# Designing a minibinder for phospholipase A2 inhibitor A1

The target was the C-type lectin domain of phospholipase A2 inhibitor A1 from Bothrops neuwiedi.

Target sequence: LKGSFLIVHKARSFGSGSERMYVTNKEIKNFEALRQICEQADGHIPSPQLENQNKAFANVLERHGKEAYLVVGDSANFTNWAAGEPNKAAGACVKADTHGSWHSASCDDNLLVVCE

Starting binder: DKVDKALKKLEKALKKLKKKGDFKELKKVLKDFWVNEHKYLTKKQARKLFKLAKKIIKTAQKYPKKKSARRIILMAAANIEFAEDEFGIDENQ

Predicted structure:
Amino acid sequence: LKGSFLIVHKARSFGSGSERMYVTNKEIKNFEALRQICEQADGHIPSPQLENQNKAFANVLERHGKEAYLVVGDSANFTNWAAGEPNKAAGACVKADTHGSWHSASCDDNLLVVCE
Amino acid sequence: DKVDKALKKLEKALKKLKKKGDFKELKKVLKDFWVNEHKYLTKKQARKLFKLAKKIIKTAQKYPKKKSARRIILMAAANIEFAEDEFGIDENQ
């Protein structure tokens, strides 16, 4: 069954030209620790701005079964908010679930470290 | 073909890192490989990538304070996970 998904997966992203690389050290950290880890690895907190970028980000999250922080880009042409989001009462940060849907979140939650 | 050429580029970039300390070239070549070629691997090519990525990590780990080395370790780890998850490759294959 996994081989069938691999075959479909092979065709999906090559032609976009906008695919980004999302990487993880598998650690579980809050937002500030994440920011420092990504900076120290010559990267930054994920900021997907296109659907194919968000899918690539979500693939990492799904592979690890965990949510991760992101930052919303300044030009907000692409967003992927879950129903009822953003909800400012839930926190000042943003996370994605394993399906790539965005939720407001506390910056103090410990989430999978993913860098862009 | 394109994937084989890209794997050879990775091998050459690793040699340059070992010989000249050229982290920037290896970082660029890893990024280009991931963006352009990783999705077209055969299982045989993924096995090559798996072994090469492990060598890359081993080399980069010698420079734990260097930002580019830390980046390279994370990028190589992504390639290892891809080979493991998509092709079932491990150290005994």

All structures and binding effects described here were computed, and none was measured.

## 1. Phe87Lys

Phe87Lys was computed to be favorable relative to the starting binder, and this variant became the reference. Neither side chain at this helix 4 position made lasting contact with the target, so the contacts did not explain the gain.

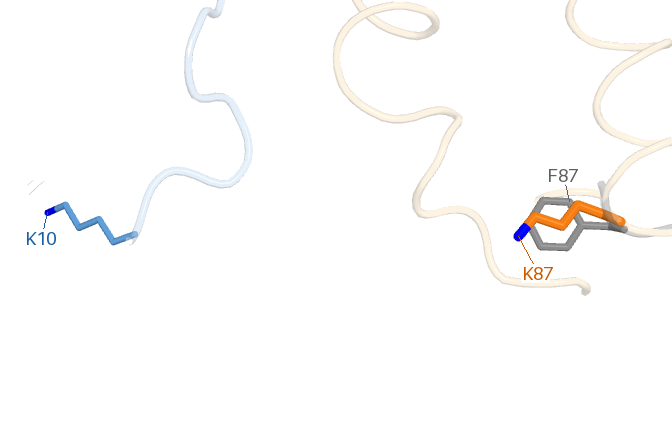
Phe87Lys near target Lys10, with the old side chain in gray, the new one in orange and target residues in blue. In every panel, a dashed line is a polar contact in that particular model; the text counts only contacts that most of the models share.

## 2. Arg71His/Glu81Ser

Arg71His/Glu81Ser was computed to be strongly unfavorable and was dropped. In the reference, Arg71 on helix 4 lay against target Ala41 and Asp42 and hydrogen-bonded to the Glu116 backbone. Further along that helix, Glu81 formed a salt bridge with target Lys26, touched Arg63 and hydrogen-bonded to His64. The variant could not be placed reliably, and either shorter side chain might have been responsible.

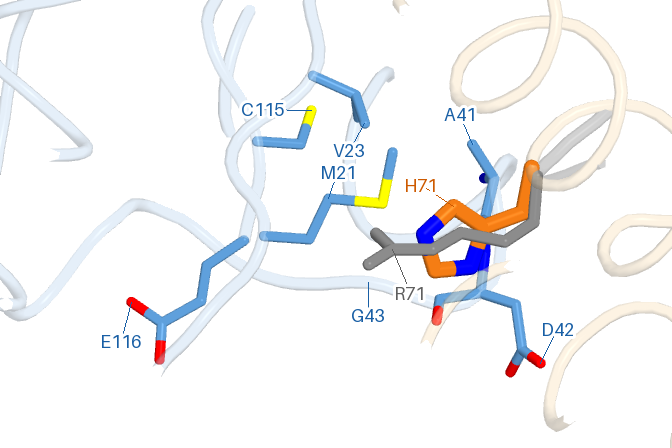
Arg71His, overlaid on the earlier pose, near target Ala41, Asp42 and Glu116.

## 3. Lys2Ser/Arg71Met

A favorable effect was computed for Lys2Ser/Arg71Met, and both mutations joined Lys87 in the reference. Lys2, on helix 1, had put a positive charge against target Arg12, which serine only grazed. Met71 gave up the hydrogen bond to the target's Glu116 backbone and settled against Val23 and Ala41, while binder Lys67 also reached Ala41. Reduced repulsion and better nonpolar contact were both plausible causes, but they could not be separated.

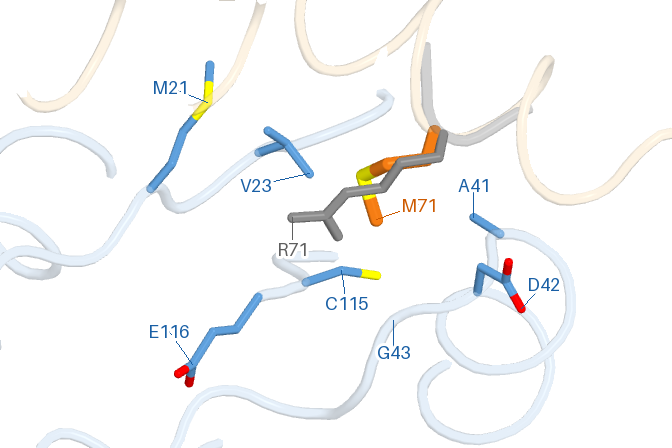
Arg71Met near target Val23, Ala41, Asp42 and Glu116.

## 4. Glu37Pro

Glu37Pro was computed to be highly unfavorable and was discarded. Glu37, in helix 2, had formed a salt bridge with target Arg12, and the variant gave no dependable model of the complex. Proline removed the charge and may also have distorted the helix, since it lacks a backbone amide hydrogen.

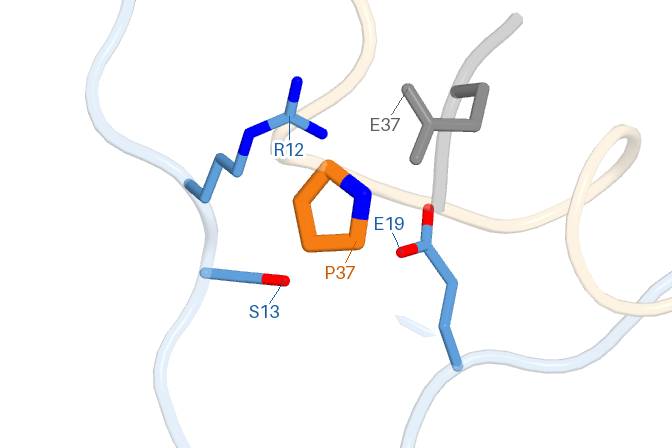
Glu37Pro, overlaid on the earlier pose, near target Arg12, Ser13 and Glu19.

## 5. Glu81Arg

For Glu81Arg, the computed effect was strongly unfavorable, and the reference stood. Glu81 had rested against target Arg63 and His64, hydrogen-bonding to the latter. With arginine, the binder's placement became uncertain. Target Lys26 was also nearby, so the likely problem was replacing an acid with a positive charge beside a basic patch.

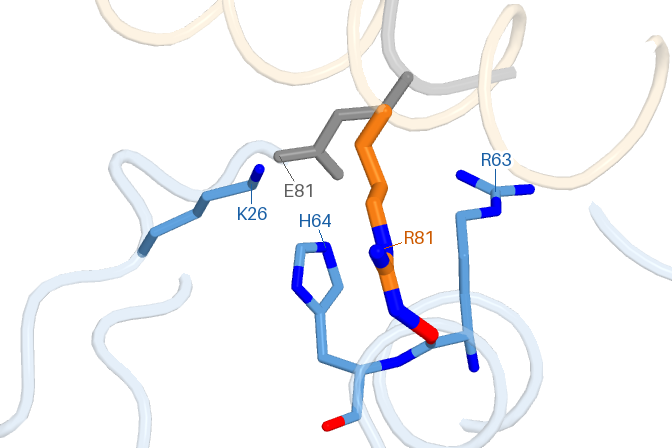
Glu81Arg near target Lys26, Arg63 and His64.

## 6. Leu74Tyr

Leu74Tyr was computed to be essentially neutral, so leucine stayed. From helix 4, Leu74 covered target Val23 and Asn25, and tyrosine kept those contacts while extending to Ala41. The site apparently had room for a ring without rewarding the extra bulk.

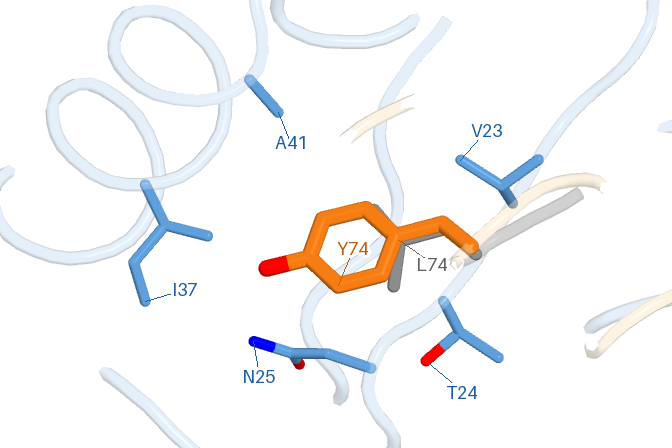
Leu74Tyr near target Val23, Asn25 and Ala41.

## 7. Tyr40Glu/Met75Ser

Tyr40Glu/Met75Ser was set aside after it was computed to be very unfavorable. Tyr40, in a binder loop, had leaned against target Arg12, and Met75 on helix 4 had met target Met21. No reliable arrangement emerged for the variant. Both mutations traded a large, mostly nonpolar side chain for a smaller polar one, and either could have done the damage.

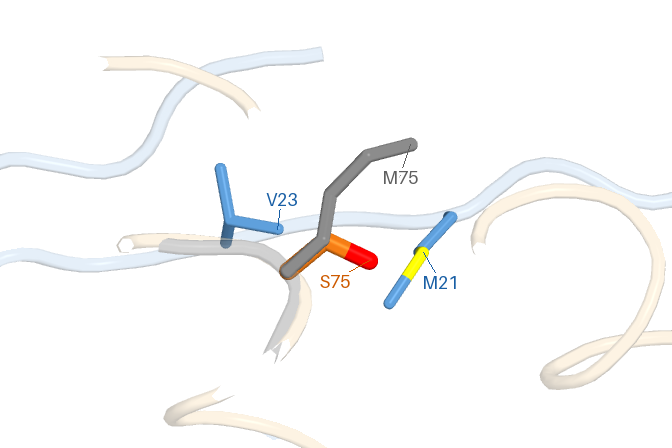
Met75Ser, overlaid on the earlier pose, near target Met21 and Val23.

## 8. Tyr40Leu

Tyr40Leu was computed to be unfavorable and was not kept. Leucine did not maintain the tyrosine's contact with target Arg12, and the salt bridge from binder Glu37 to that arginine also disappeared. Aromatic rings pair well with guanidinium groups, so Tyr40 may have held Arg12 in position for Glu37.

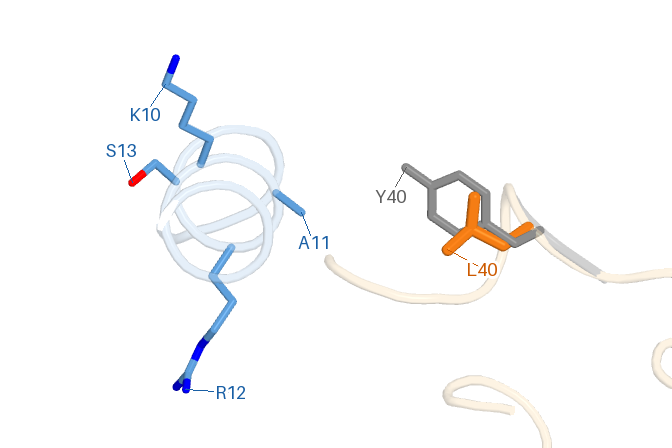
Tyr40Leu near target Lys10, Ala11, Arg12 and Ser13.

## 9. Ser2Glu

Ser2Glu made little computed difference, and Ser2 remained. Glutamate made fuller contact with target Arg12 than serine had, but formed no salt bridge. An acid here seemed to add little, perhaps because binder Glu37 already paired with that arginine in the reference.

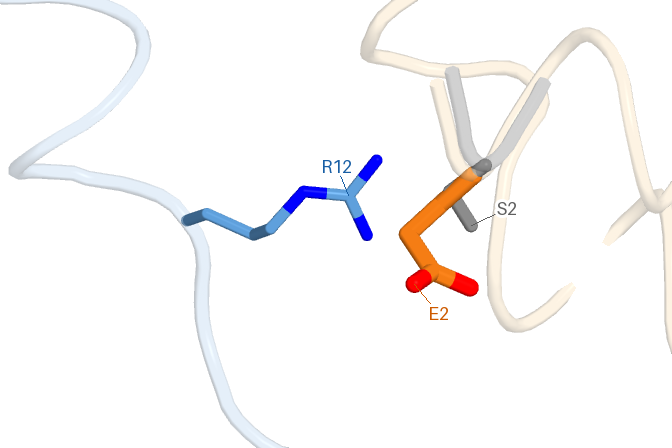
Ser2Glu near target Arg12.

## 10. Glu81Asp

The computed effect of Glu81Asp was neutral, leaving the reference unchanged. The shorter acid exchanged contacts with target Arg63 and His64 for a salt bridge with Lys26. This suggested that a negative charge near the basic patch mattered more than its exact partner.

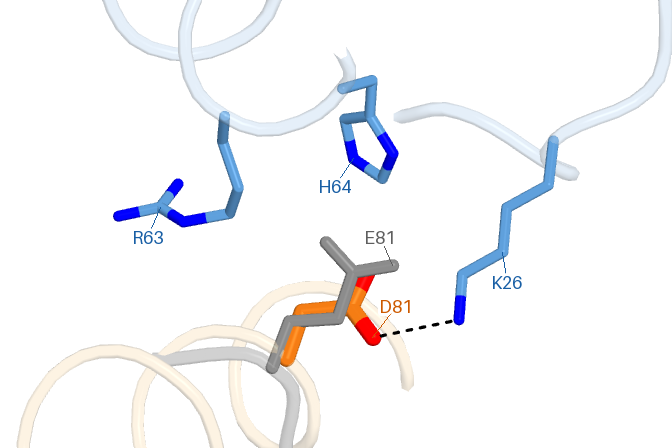
Glu81Asp near target Lys26, Arg63 and His64.

## 11. Arg70Gly/Glu81Gln

Arg70Gly/Glu81Gln was computed to be severely unfavorable and went no further. Arg70, on helix 4, had hydrogen-bonded to both the side chain and the backbone of target Gln40 while lying against it and Ala41. Glycine removed that side chain and may have loosened the helix, while glutamine neutralized the acid facing target Arg63 and His64. The binder could no longer be positioned with confidence, and the blame could not be divided.

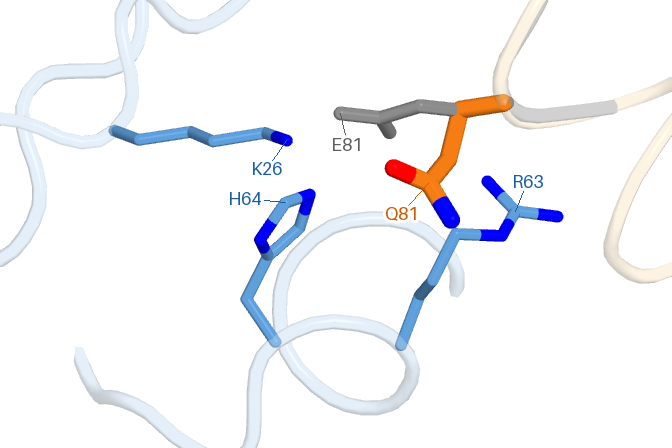
Glu81Gln, overlaid on the earlier pose, near target Lys26, Arg63 and His64.

## 12. Glu81Ile

With Glu81Ile, the computed change was strongly unfavorable, so glutamate was retained. Isoleucine could neither hydrogen-bond to target His64 through its side chain nor complement the nearby positive charges, and the modelled complex was unreliable. Given the arginine and aspartate results, this pointed to a need for an acid, beyond simply avoiding repulsion.

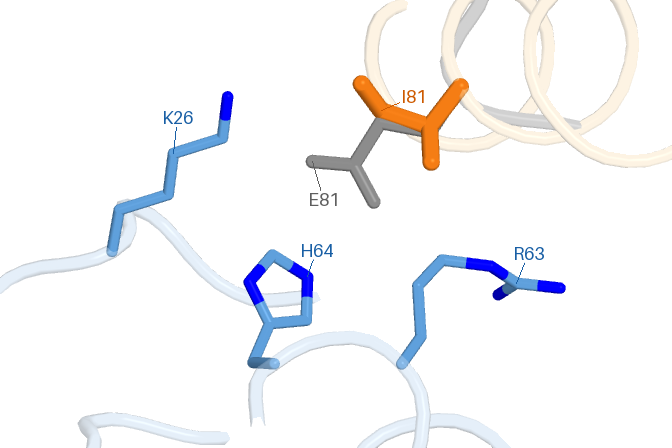
Glu81Ile, overlaid on the earlier pose, near target Lys26, Arg63 and His64.

## 13. Tyr40Met/Arg70Tyr

A large unfavorable effect was computed for Tyr40Met/Arg70Tyr, and neither mutation was kept. Met40 only brushed target Arg12. Tyr70 stayed against target Ala41 and found a hydrogen bond to Asn25 but lost those to Gln40, and binder Lys67 slipped off Ala41. Because replacing Tyr40 had already been costly on its own, the loss could not be assigned to position 70 alone.

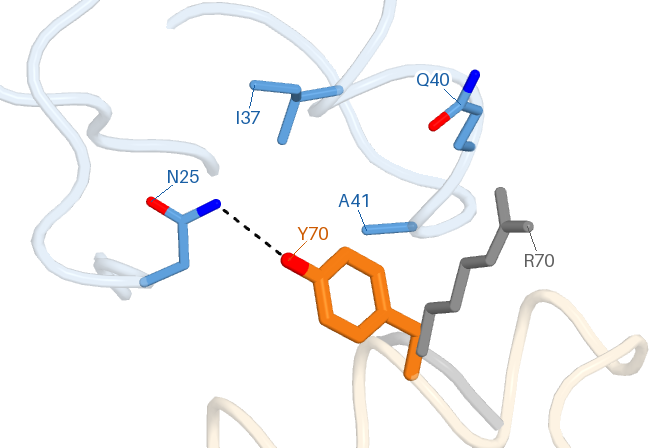
Arg70Tyr near target Asn25, Gln40 and Ala41.

## 14. Leu74Thr/Met75Phe

Leu74Thr/Met75Phe was computed to be highly unfavorable and was abandoned. The original pair had covered target Val23, Asn25 and Met21, whereas the variant had no trustworthy placement. Threonine may have been too small and polar for the first site, or phenylalanine too rigid to fit against Met21.

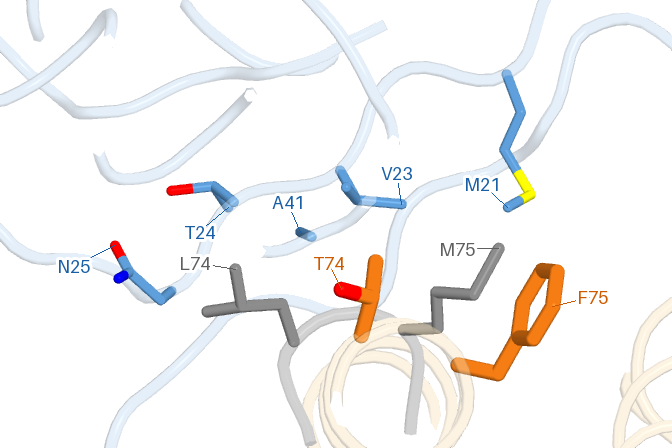
Leu74Thr/Met75Phe near target Met21, Val23 and Asn25.

## 15. Lys67Asn/Met75Ile

Lys67Asn/Met75Ile left the reference in place, its computed effect being strongly unfavorable. Lys67, on helix 4, had stretched along target Gln40, Ala41 and Asp42. Asparagine offered less reach and no charge, and branched isoleucine might have fitted target Met21 less well than flexible methionine. The variant's position on the target was too uncertain to test either idea.

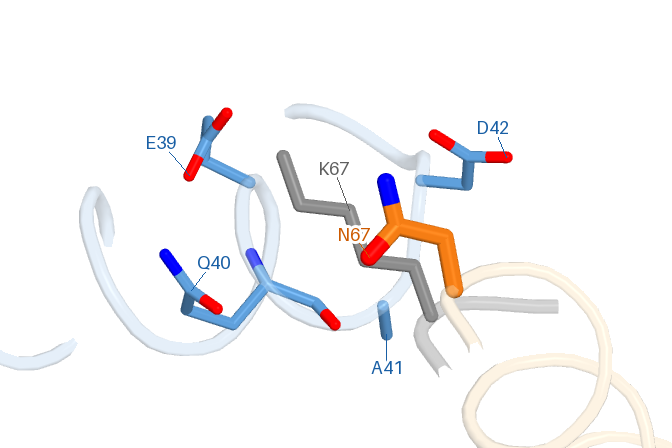
Lys67Asn, overlaid on the earlier pose, near target Gln40, Ala41 and Asp42.

## 16. Leu74Phe/Glu81Asp

Leu74Phe/Glu81Asp was computed to be about neutral and was not adopted. Phe74 kept the contacts with target Val23 and Asn25 and spread onto Thr24, Ile37 and Ala41. Asp81 again left target Arg63 and His64 for Lys26. Since Asp81 alone had been neutral, the broader aromatic contact seemed to bring no advantage, as with tyrosine.

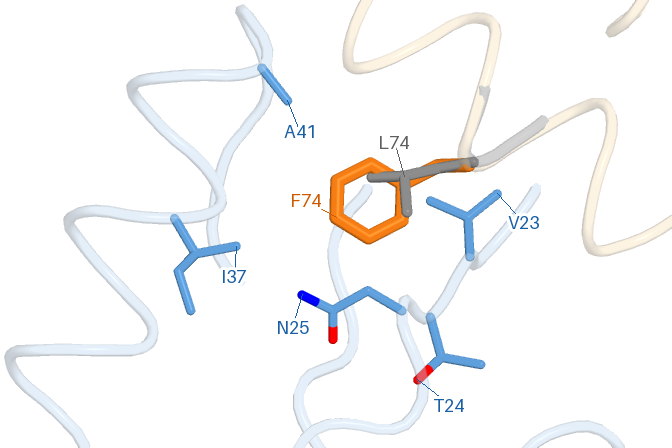
Leu74Phe near target Val23, Thr24, Asn25, Ile37 and Ala41.

## What the predictions favor

The best design was variant 3, carrying Lys2Ser/Arg71Met/Phe87Lys. It was computed to be favorable relative to the start, and its interface was predicted with confidence.

Final binder: DSVDKALKKLEKALKKLKKKGDFKELKKVLKDFWVNEHKYLTKKQARKLFKLAKKIIKTAQKYPKKKSARMIILMAAANIEFAEDEKGIDENQ

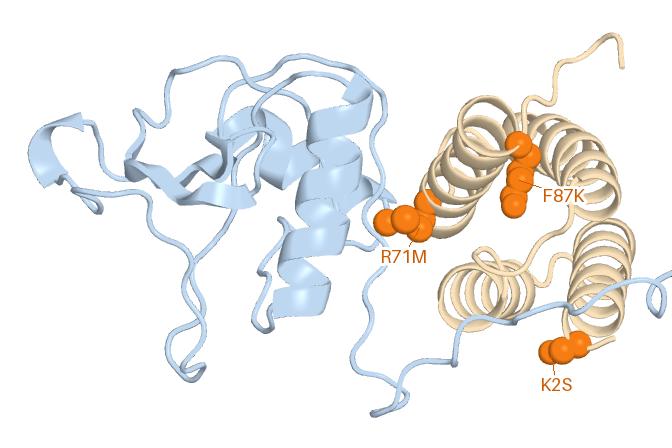
The final complex, with the target in pale blue, the binder in pale orange and the side chains changed from the start as orange spheres.

Helix 4 carried much of the modelled interface. The predictions favored an acid at binder position 81, either glutamate or aspartate, facing target Lys26, Arg63 and His64. Binder Asp85 and Glu86 also formed salt bridges with that arginine. Large, mainly nonpolar side chains at 71, 74 and 75 suited the surface around target Met21, Val23 and Ala41, with leucine, tyrosine and phenylalanine performing similarly at 74. Long basic side chains at 67 and 70 lay along target Gln40 and Ala41. Every variant replacing Lys67, Arg70 or Met75 fared much worse, so keeping them looked prudent, although none was changed alone.

Around target Arg12, the predictions favored binder Glu37 and the aromatic ring of Tyr40, with serine or glutamate acceptable at position 2. Binder Lys27, Trp34 and Lys39 met target Asp42, Met21 and Glu19, respectively, but were never varied.

The clearest changes to avoid were a basic or hydrophobic residue at 81, proline at 37 and an aliphatic replacement for Tyr40. More tentatively, the predictions also argued against a positive charge at position 2, beside target Arg12.